# Designing a minibinder against an actinomycete Nudix hydrolase domain-containing protein

Target sequence: MIDVSVYSTLRIEAERDEVRRLVVGAVVVRNERVLILRRRRSDSLSGRWELPSGVVEPGESLDAALTREVAEETGLRVTEITDYLGDFDYLSGRGARTRQFTFAVEVAEVGPVSLTAHDMHLWPRLTEEPPVSDEVREMLGRYRQRRLDPHRWSAYSLGNGA

Starting binder: MESERERLKRYLRENPGSGLYLNRDGMIMFRPDQPSLADQVDRMSDEQLRQVVRVFLRFFRRFFRRR

In silico complex, binder last:
């Protein structure tokens, strides 16, 4: 579980950078597989695969938005937000500077994925290079790195030397 | 007479949008360590040029009010 102060710090930083739209994105991993969704063909980014994600509403905290968007887009219930993986900025189709904050989450084990705004979902293995943007791929790389190196090796390998 | 393509390319070269980058998926990213939009114009299709200029103009109008 990440420190609650992270959420307010990230909002303050986005305000200082004059970011107009805040988006949260979720890395949902089950059994070494990550959930990705395909957008409907009816919008300008149709056919693209992305993380569950959505716009933060006015007055909504980042963690509340993340939980809401995962539930709305996938039907899955977030039980814990485990890591902040980073952010990236882009221009929306309307020209608004947008920042996506990307988090790793755990979800309740029960229930199938139930889509609302997307037409397909997949659970590719993290090692299979899922068909996502370079920016999302970087976030997935950070997820993998943090699971393999800091927790696994630094706790046990401090006396080994190199 | 200057074609639409050449006019759009000239516009982006004259307004480089420092720190903006077109990624492989056609999204305009804020990446200061990447070639600017001005550096990418010759590799853009006509449709990409129209879309990039349209989005860039929307961005410029929104942030012109900073002062």
């Amino acid at each position: 579980m990440i420190d609650v102060s992270v959420y307010s710090t990230l909002r303050i930083e986005a305000e200082r950078d004059e970011v107009r739209r805040l988006v949260v994105g979720a890395v949902v991993v089950r059994n070494e597989r990550v959930l990705i969704l395909r957008r409907r063909r009816s919008d300008s980014l149709s056919g693209r695969w992305e993380l569950p994600s959505g716009v933060v509403e006015p007055g909504e905290s980042l963690d509340a938005a993340l939980t809401r968007e995962v539930a709305e887009e996938t039907g899955l219930r977030v039980t814990e937000i485990t890591d902040y993986l980073g952010d990236f900025d882009y221009l929306s189709g309307r020209g608004a500077r947008t920042r996506q904050f990307t988090f790793a989450v755990e979800v309740a084990e029960v229930g199938p994925v139930s889509l609302t705004a997307h037409d397909m979902h997949l659970w590719p293995r993290l090692t299979e290079e899922p068909p996502v943007s370079d920016e999302v791929r970087e976030m997935l790389g950070r997820y993998r790195q943090r699971r393999l190196d800091p927790h696994r090796w630094s706790a046990y390998s401090l006396g080994n030397g190199a | 007479m200057e074609s639409e393509r050449e006019r759009l390319k000239r516009y982006l070269r004259e307004n480089p949008g420092s720190g903006l980058y077109l990624n492989r998926d056609g999204m305009i990213m804020f990446r200061p360590d990447q070639p600017s939009l001005a550096d990418q114009v010759d590799r853009m299709s006509d449709e990409q040029l129209r879309q990039v200029v349209r989005v860039f103009l929307r961005f410029f109008r929104r942030f012109f009010r900073r002062r």

Nothing was measured in a lab: every structure and every outcome here is a computer prediction.

## 1. R24K

Binder Arg24, in a loop, formed a salt bridge with target Asp134. The swap was predicted to be harmless but brought no gain, so the starting design stayed. Lysine kept the bridge, suggesting that either positive side chain could serve.

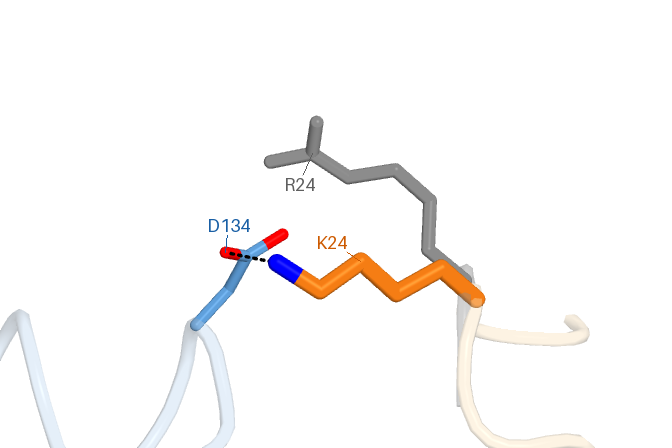
R24K beside target Asp134, with the old side chain gray, the new one orange and target residues blue. Throughout, dashed lines are the polar contacts of just the one model drawn; only those that persist from model to model count as bonds in the text.

## 2. L20F/F56M

Neither Leu20, in the binder's first strand, nor Phe56, in its third helix, had steady target contact. Predicted binding was far stronger, and this variant became the best design so far.

Both new side chains packed against target Leu91, while binder Phe30 stopped packing on that leucine and target Tyr90. Binder Arg62 also moved away from the like-charged target Arg20. Better hydrophobic burial of Leu91 may explain the gain, though neither swap can be credited alone.

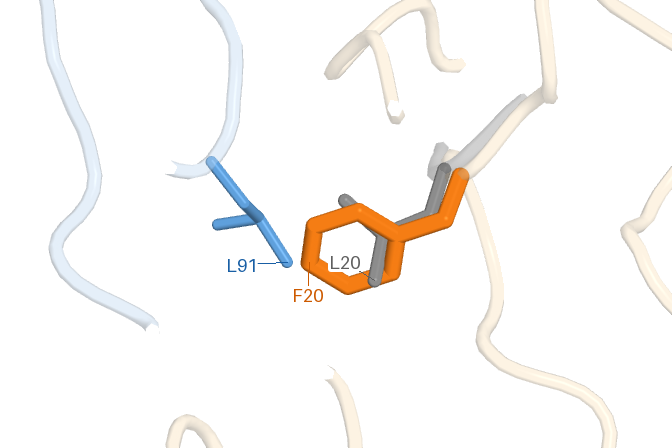
L20F with target Leu91.

## 3. M29P

Met29, in the binder's second strand, lay against target Phe88, Tyr90 and Glu135. The variant came out far behind in the prediction and was dropped. No reliable binding pose emerged. Proline probably both removed that packing and distorted a strand that paired with the target's backbone.

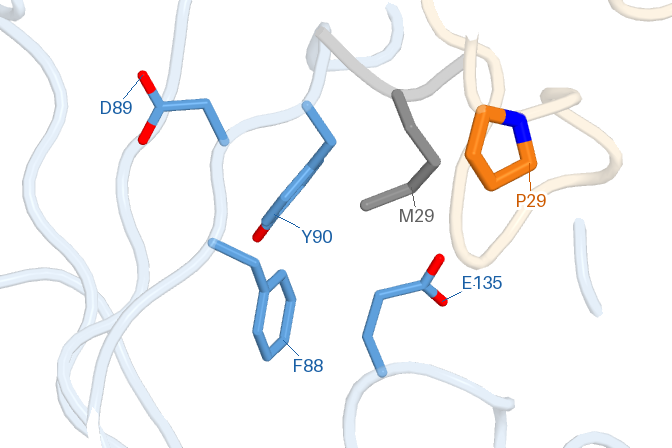
M29P laid onto the earlier pose, with target Phe88, Asp89, Tyr90 and Glu135.

## 4. F59Y

Phe59, in the binder's third helix, rested on target Leu91 and Gly95. Tyrosine was predicted to be helpful and was carried forward. It touched the same residues, and binder Arg62 returned to the vicinity of target Arg20. These contacts did not explain the gain.

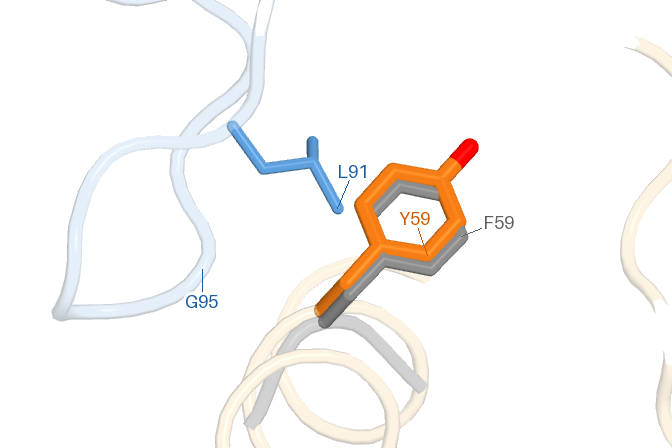
F59Y with target Leu91 and Gly95.

## 5. R31D

Binder Arg31, in the loop after the second strand, had started out paired with target Glu135 and now formed a salt bridge with target Glu138. This variant ranked far lower and was discarded. Aspartate made no steady contact, and its negative charge was probably unwelcome near those glutamates.

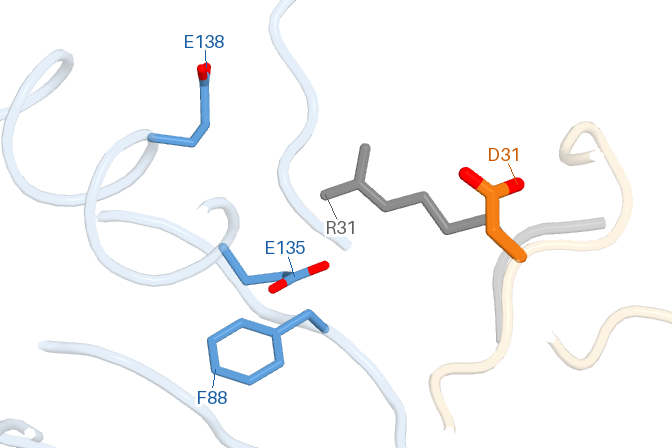
R31D with target Phe88, Glu135 and Glu138.

## 6. I28D

Ile28, in the binder's second strand, both hydrogen-bonded backbone to backbone with target Leu91 and packed against it. Predicted binding was much weaker, so isoleucine stayed. The complex had no dependable pose, likely because aspartate is a poor strand former and costly to bury beside a leucine.

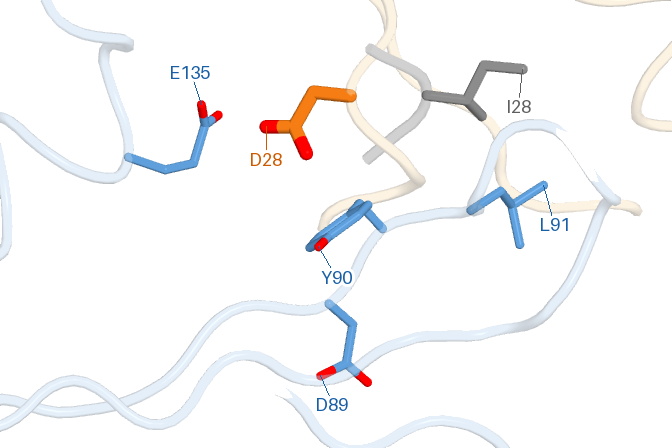
I28D laid onto the earlier pose, with target Asp89, Tyr90, Leu91 and Glu135.

## 7. R24E/F30Y

Binder Arg24 bridged to target Asp134 while sitting near target Arg137. Binder Phe30, in the second strand, shared a backbone hydrogen bond with target Asp89 and packed on it and target Arg97.

The pair was predicted to be very harmful and was rejected. The binder could not be placed with confidence. Turning the attraction to Asp134 into repulsion was a plausible cause, but the tyrosine may have contributed.

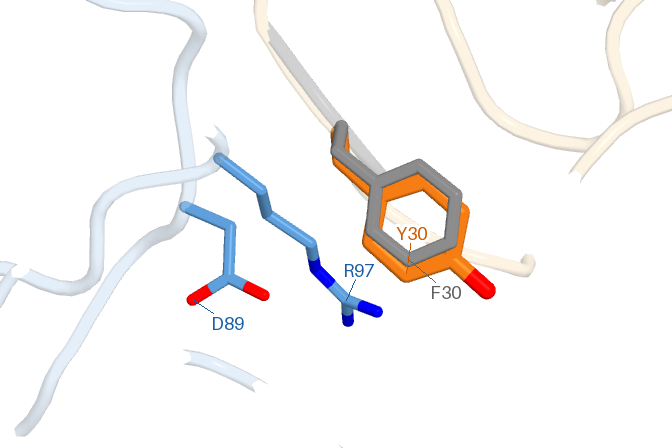
F30Y with target Asp89 and Arg97.

## 8. R62T

Arg62, in the binder's third helix, touched target Arg20 and Ala96 and hydrogen-bonded to the backbone of target Arg94. The variant ranked about level and was not kept. Threonine touched only Arg20, and binder Met56 lost contact with target Leu91. Relief from charge repulsion may have offset the lost interactions.

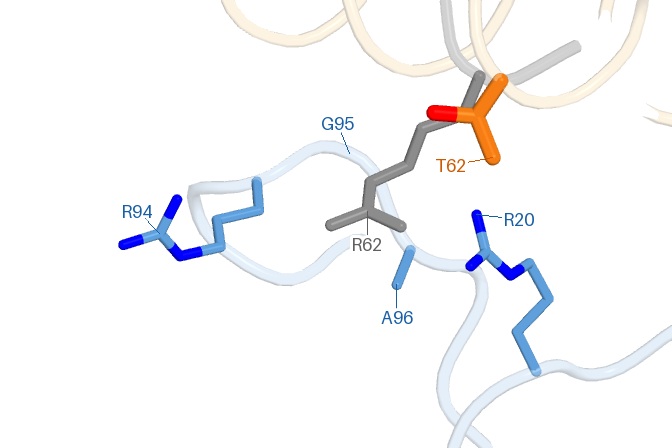
R62T with target Arg20, Arg94, Gly95 and Ala96.

## 9. D25E/M27I

Binder Asp25, in the loop between the strands, lay against target Arg48 and Ser133, while binder Met27, in the second strand, rested on target Tyr90. Predicted binding hardly changed, and neither swap was adopted.

Glutamate kept both contacts and added hydrogen bonds involving backbone atoms with the same two residues. Isoleucine still touched Tyr90. Preserving the charge at one site and the hydrophobicity at the other was apparently sufficient.

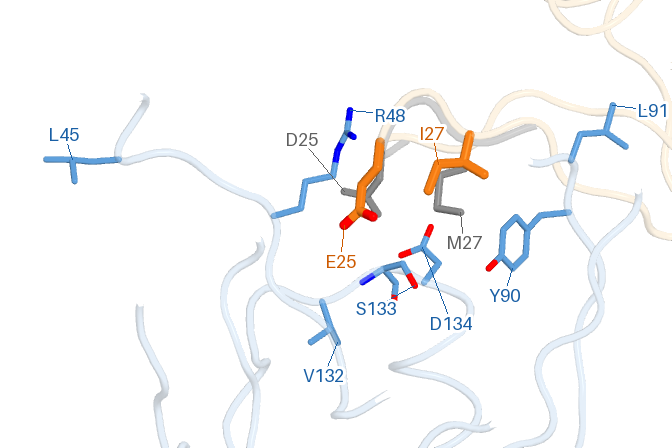
D25E/M27I with target residues including Arg48, Tyr90 and Ser133.

## 10. M29D

Binder Met29 still lay against target Phe88, Tyr90 and Glu135. With aspartate the design fell far behind in the prediction, so methionine remained. There was no convincing pose. A short, charged side chain would cover the aromatic rings poorly and could repel Glu135.

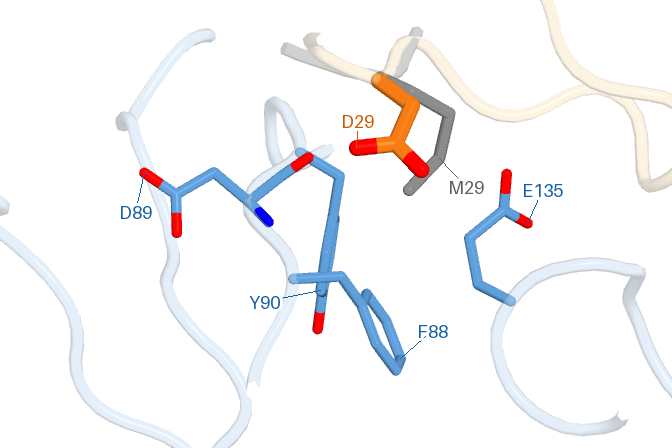
M29D laid onto the earlier pose, with target Phe88, Asp89, Tyr90 and Glu135.

## 11. M27G

Binder Met27 packed on target Tyr90. Removing its side chain was predicted to be harmless, though the swap was not retained. Glycine made no steady contact, binder Met56 left target Leu91, and binder Arg62 moved away from target Arg20. Together with the isoleucine variant, this suggested that the side chain at 27 mattered little.

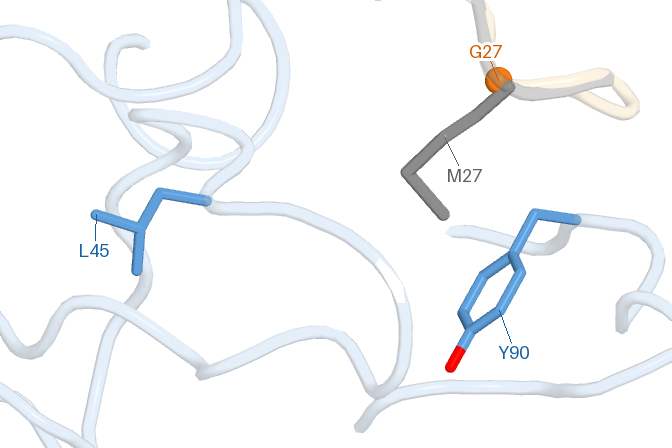
M27G with target Leu45 and Tyr90.

## 12. M29F/F30W

Binder Met29 touched target Phe88, Tyr90 and Glu135, and binder Phe30 touched target Asp89 and Arg97. The variant ranked lower and was set aside.

Both larger side chains kept those partners, and the backbone bond to Asp89 survived. However, binder Tyr21 lost a hydrogen bond to target Glu135. Extra bulk may have shifted the fit, with either swap or both responsible.

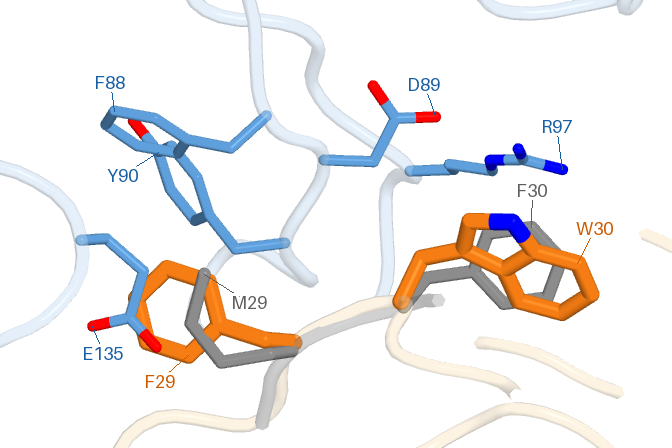
M29F/F30W with target Phe88, Asp89, Tyr90, Arg97 and Glu135.

## 13. N23Q

Asn23, in the binder's first strand, hydrogen-bonded to target Glu135. Glutamine was predicted to be very harmful and went no further. No trustworthy pose was found. Since both residues carry an amide, the extra length probably spoiled a tightly constrained fit.

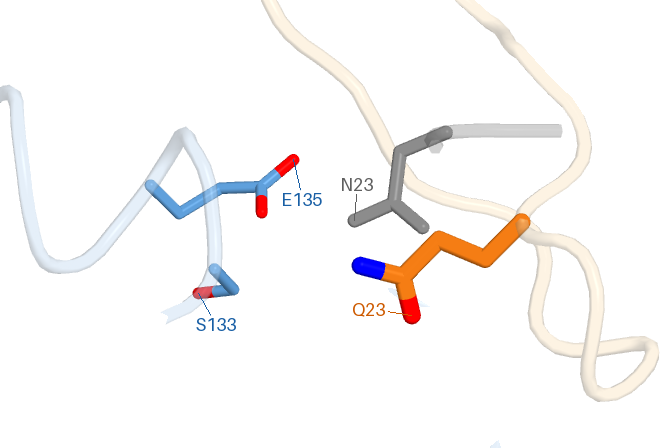
N23Q with target Ser133 and Glu135.

## 14. M29W/Y59L

Binder Met29 sat against target Phe88, Tyr90 and Glu135, and binder Tyr59 against target Leu91 and Gly95. Predicted binding was far weaker, and both swaps were dropped. The model gave no settled pose. Tryptophan may have been too large, or leucine a poor substitute for the ring; this variant could not separate the two.

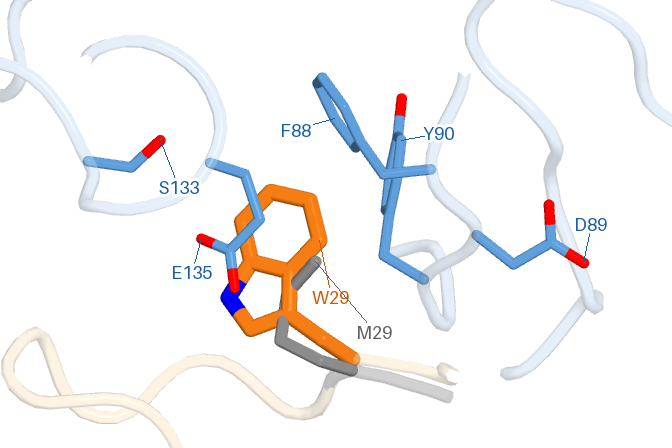
M29W with target Phe88, Asp89, Tyr90, Ser133 and Glu135.

## 15. Q51L

Gln51, in the binder's third helix, had no steady target contact. The prediction was essentially unchanged, as was the best design so far. Leucine found no partner either, so the added hydrophobicity presumably had nothing to cover.

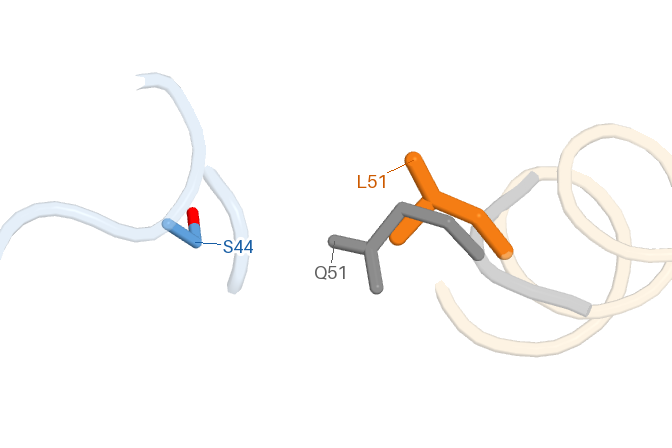
Q51L with target Ser44.

## 16. R58N

Arg58, in the binder's third helix, hydrogen-bonded to the backbone of target Gly93 and packed on target Arg94. Asparagine came out ahead in the prediction, giving a new best design so far.

It kept both interactions, although binder Met56 no longer touched target Leu91. A neutral amide may have suited this spot because it supplied the hydrogen bond without placing another positive charge beside Arg94.

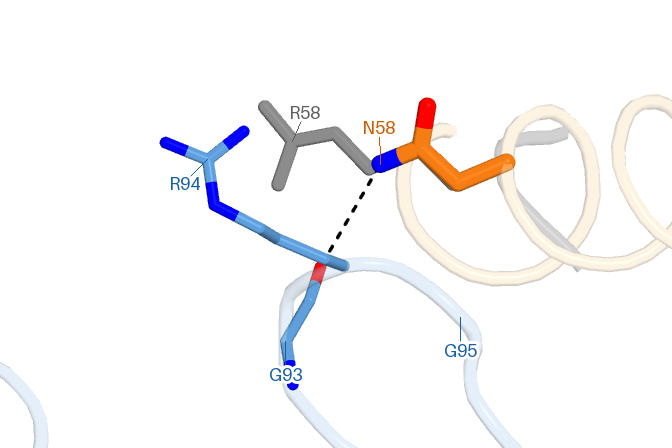
R58N with target Gly93, Arg94 and Gly95.

## 17. R66L

Arg66, near the end of the binder's third helix, formed a salt bridge with target Glu18. The variant ranked about the same and was not taken forward. Leucine only grazed target Arg20, while binder Arg62 gained contact with target Gly95. The bridge was probably worth little, as is common for exposed ion pairs.

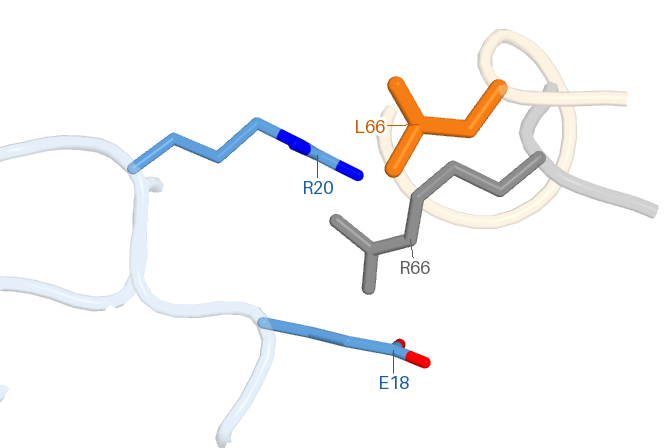
R66L with target Glu18 and Arg20.

## 18. N23D

Binder Asn23 still hydrogen-bonded to target Glu135. Predicted binding was much weaker with aspartate, which was rejected. The swap put a negative charge next to Glu135. Binder Asp25 also lost contact with target Ser133, and binder Asn58 lost its bond to target Gly93.

Aspartate matches asparagine in size but lacks its hydrogen-bond donor. Considering the glutamine result too, this site seemed to need both the right length and the right chemistry.

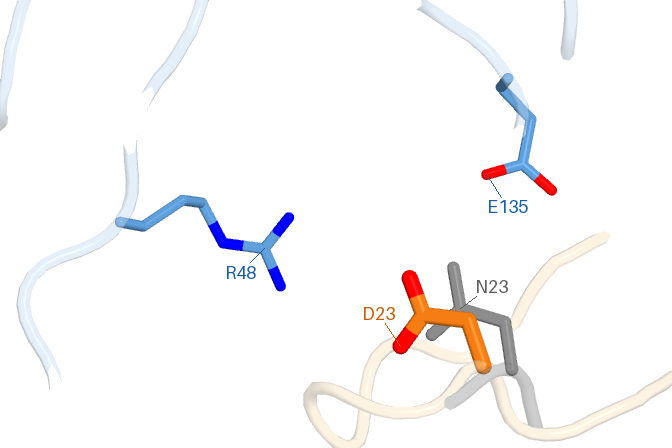
N23D with target Arg48 and Glu135.

## 19. D25S

Binder Asp25 packed on target Arg48 and Ser133 and made a backbone hydrogen bond with Arg48. Serine ranked lower, so aspartate stayed. The smaller residue still hydrogen-bonded to Arg48 but lost the packing. Since glutamate had been tolerated alongside M27I, a negative charge, greater reach or both probably helped here.

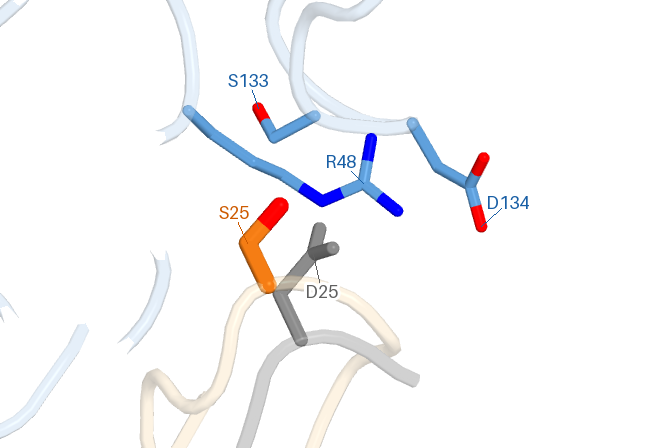
D25S with target Arg48, Ser133 and Asp134.

## The best design overall

The design from variant 16, carrying L20F/F56M/R58N/F59Y, ranked far higher than the start and had a confidently predicted interface.

Final binder: MESERERLKRYLRENPGSGFYLNRDGMIMFRPDQPSLADQVDRMSDEQLRQVVRVMLNYFRRFFRRR

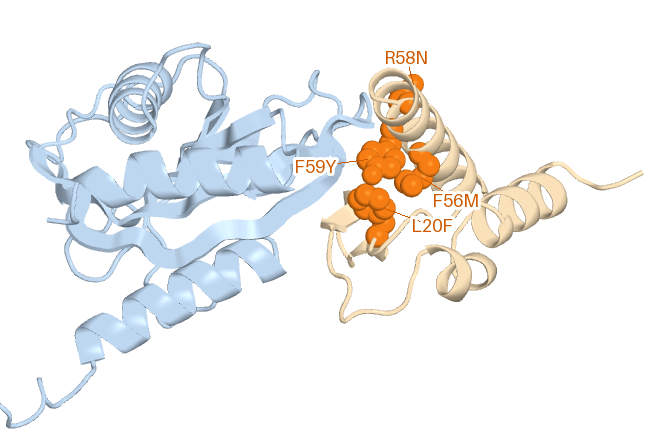
The final complex, with the target pale blue, the binder pale orange and the side chains that differ from the start as orange spheres.

## What the predictions favor against this target

The predictions favored an intact binder strand at 28–30, paired with the backbone of target Asp89 and Leu91. Binder Ile28 supplied hydrophobic packing, and the flexible Met29 covered target Phe88 and Tyr90. Avoid aspartate at either position and proline at 29. Larger aromatics at 29 and 30 were also disfavored, though tried only in paired swaps.

Around target Leu91, the favored arrangement included binder Phe20, Val55 and Tyr59. Met56 arrived with Phe20 but ended without steady target contact. Nearby, neutral Asn58 was preferred to arginine beside target Gly93 and Arg94.

Among the polar contacts, the predictions favored binder Asn23 facing target Glu135, arginine or lysine at binder position 24 facing target Asp134, and an acidic residue at 25 beside target Arg48. Avoid glutamine at 23, aspartate at 23 or 31, and probably glutamate at 24. Binder positions 27, 51, 62 and 66 tolerated the swaps tried, with no predicted gain.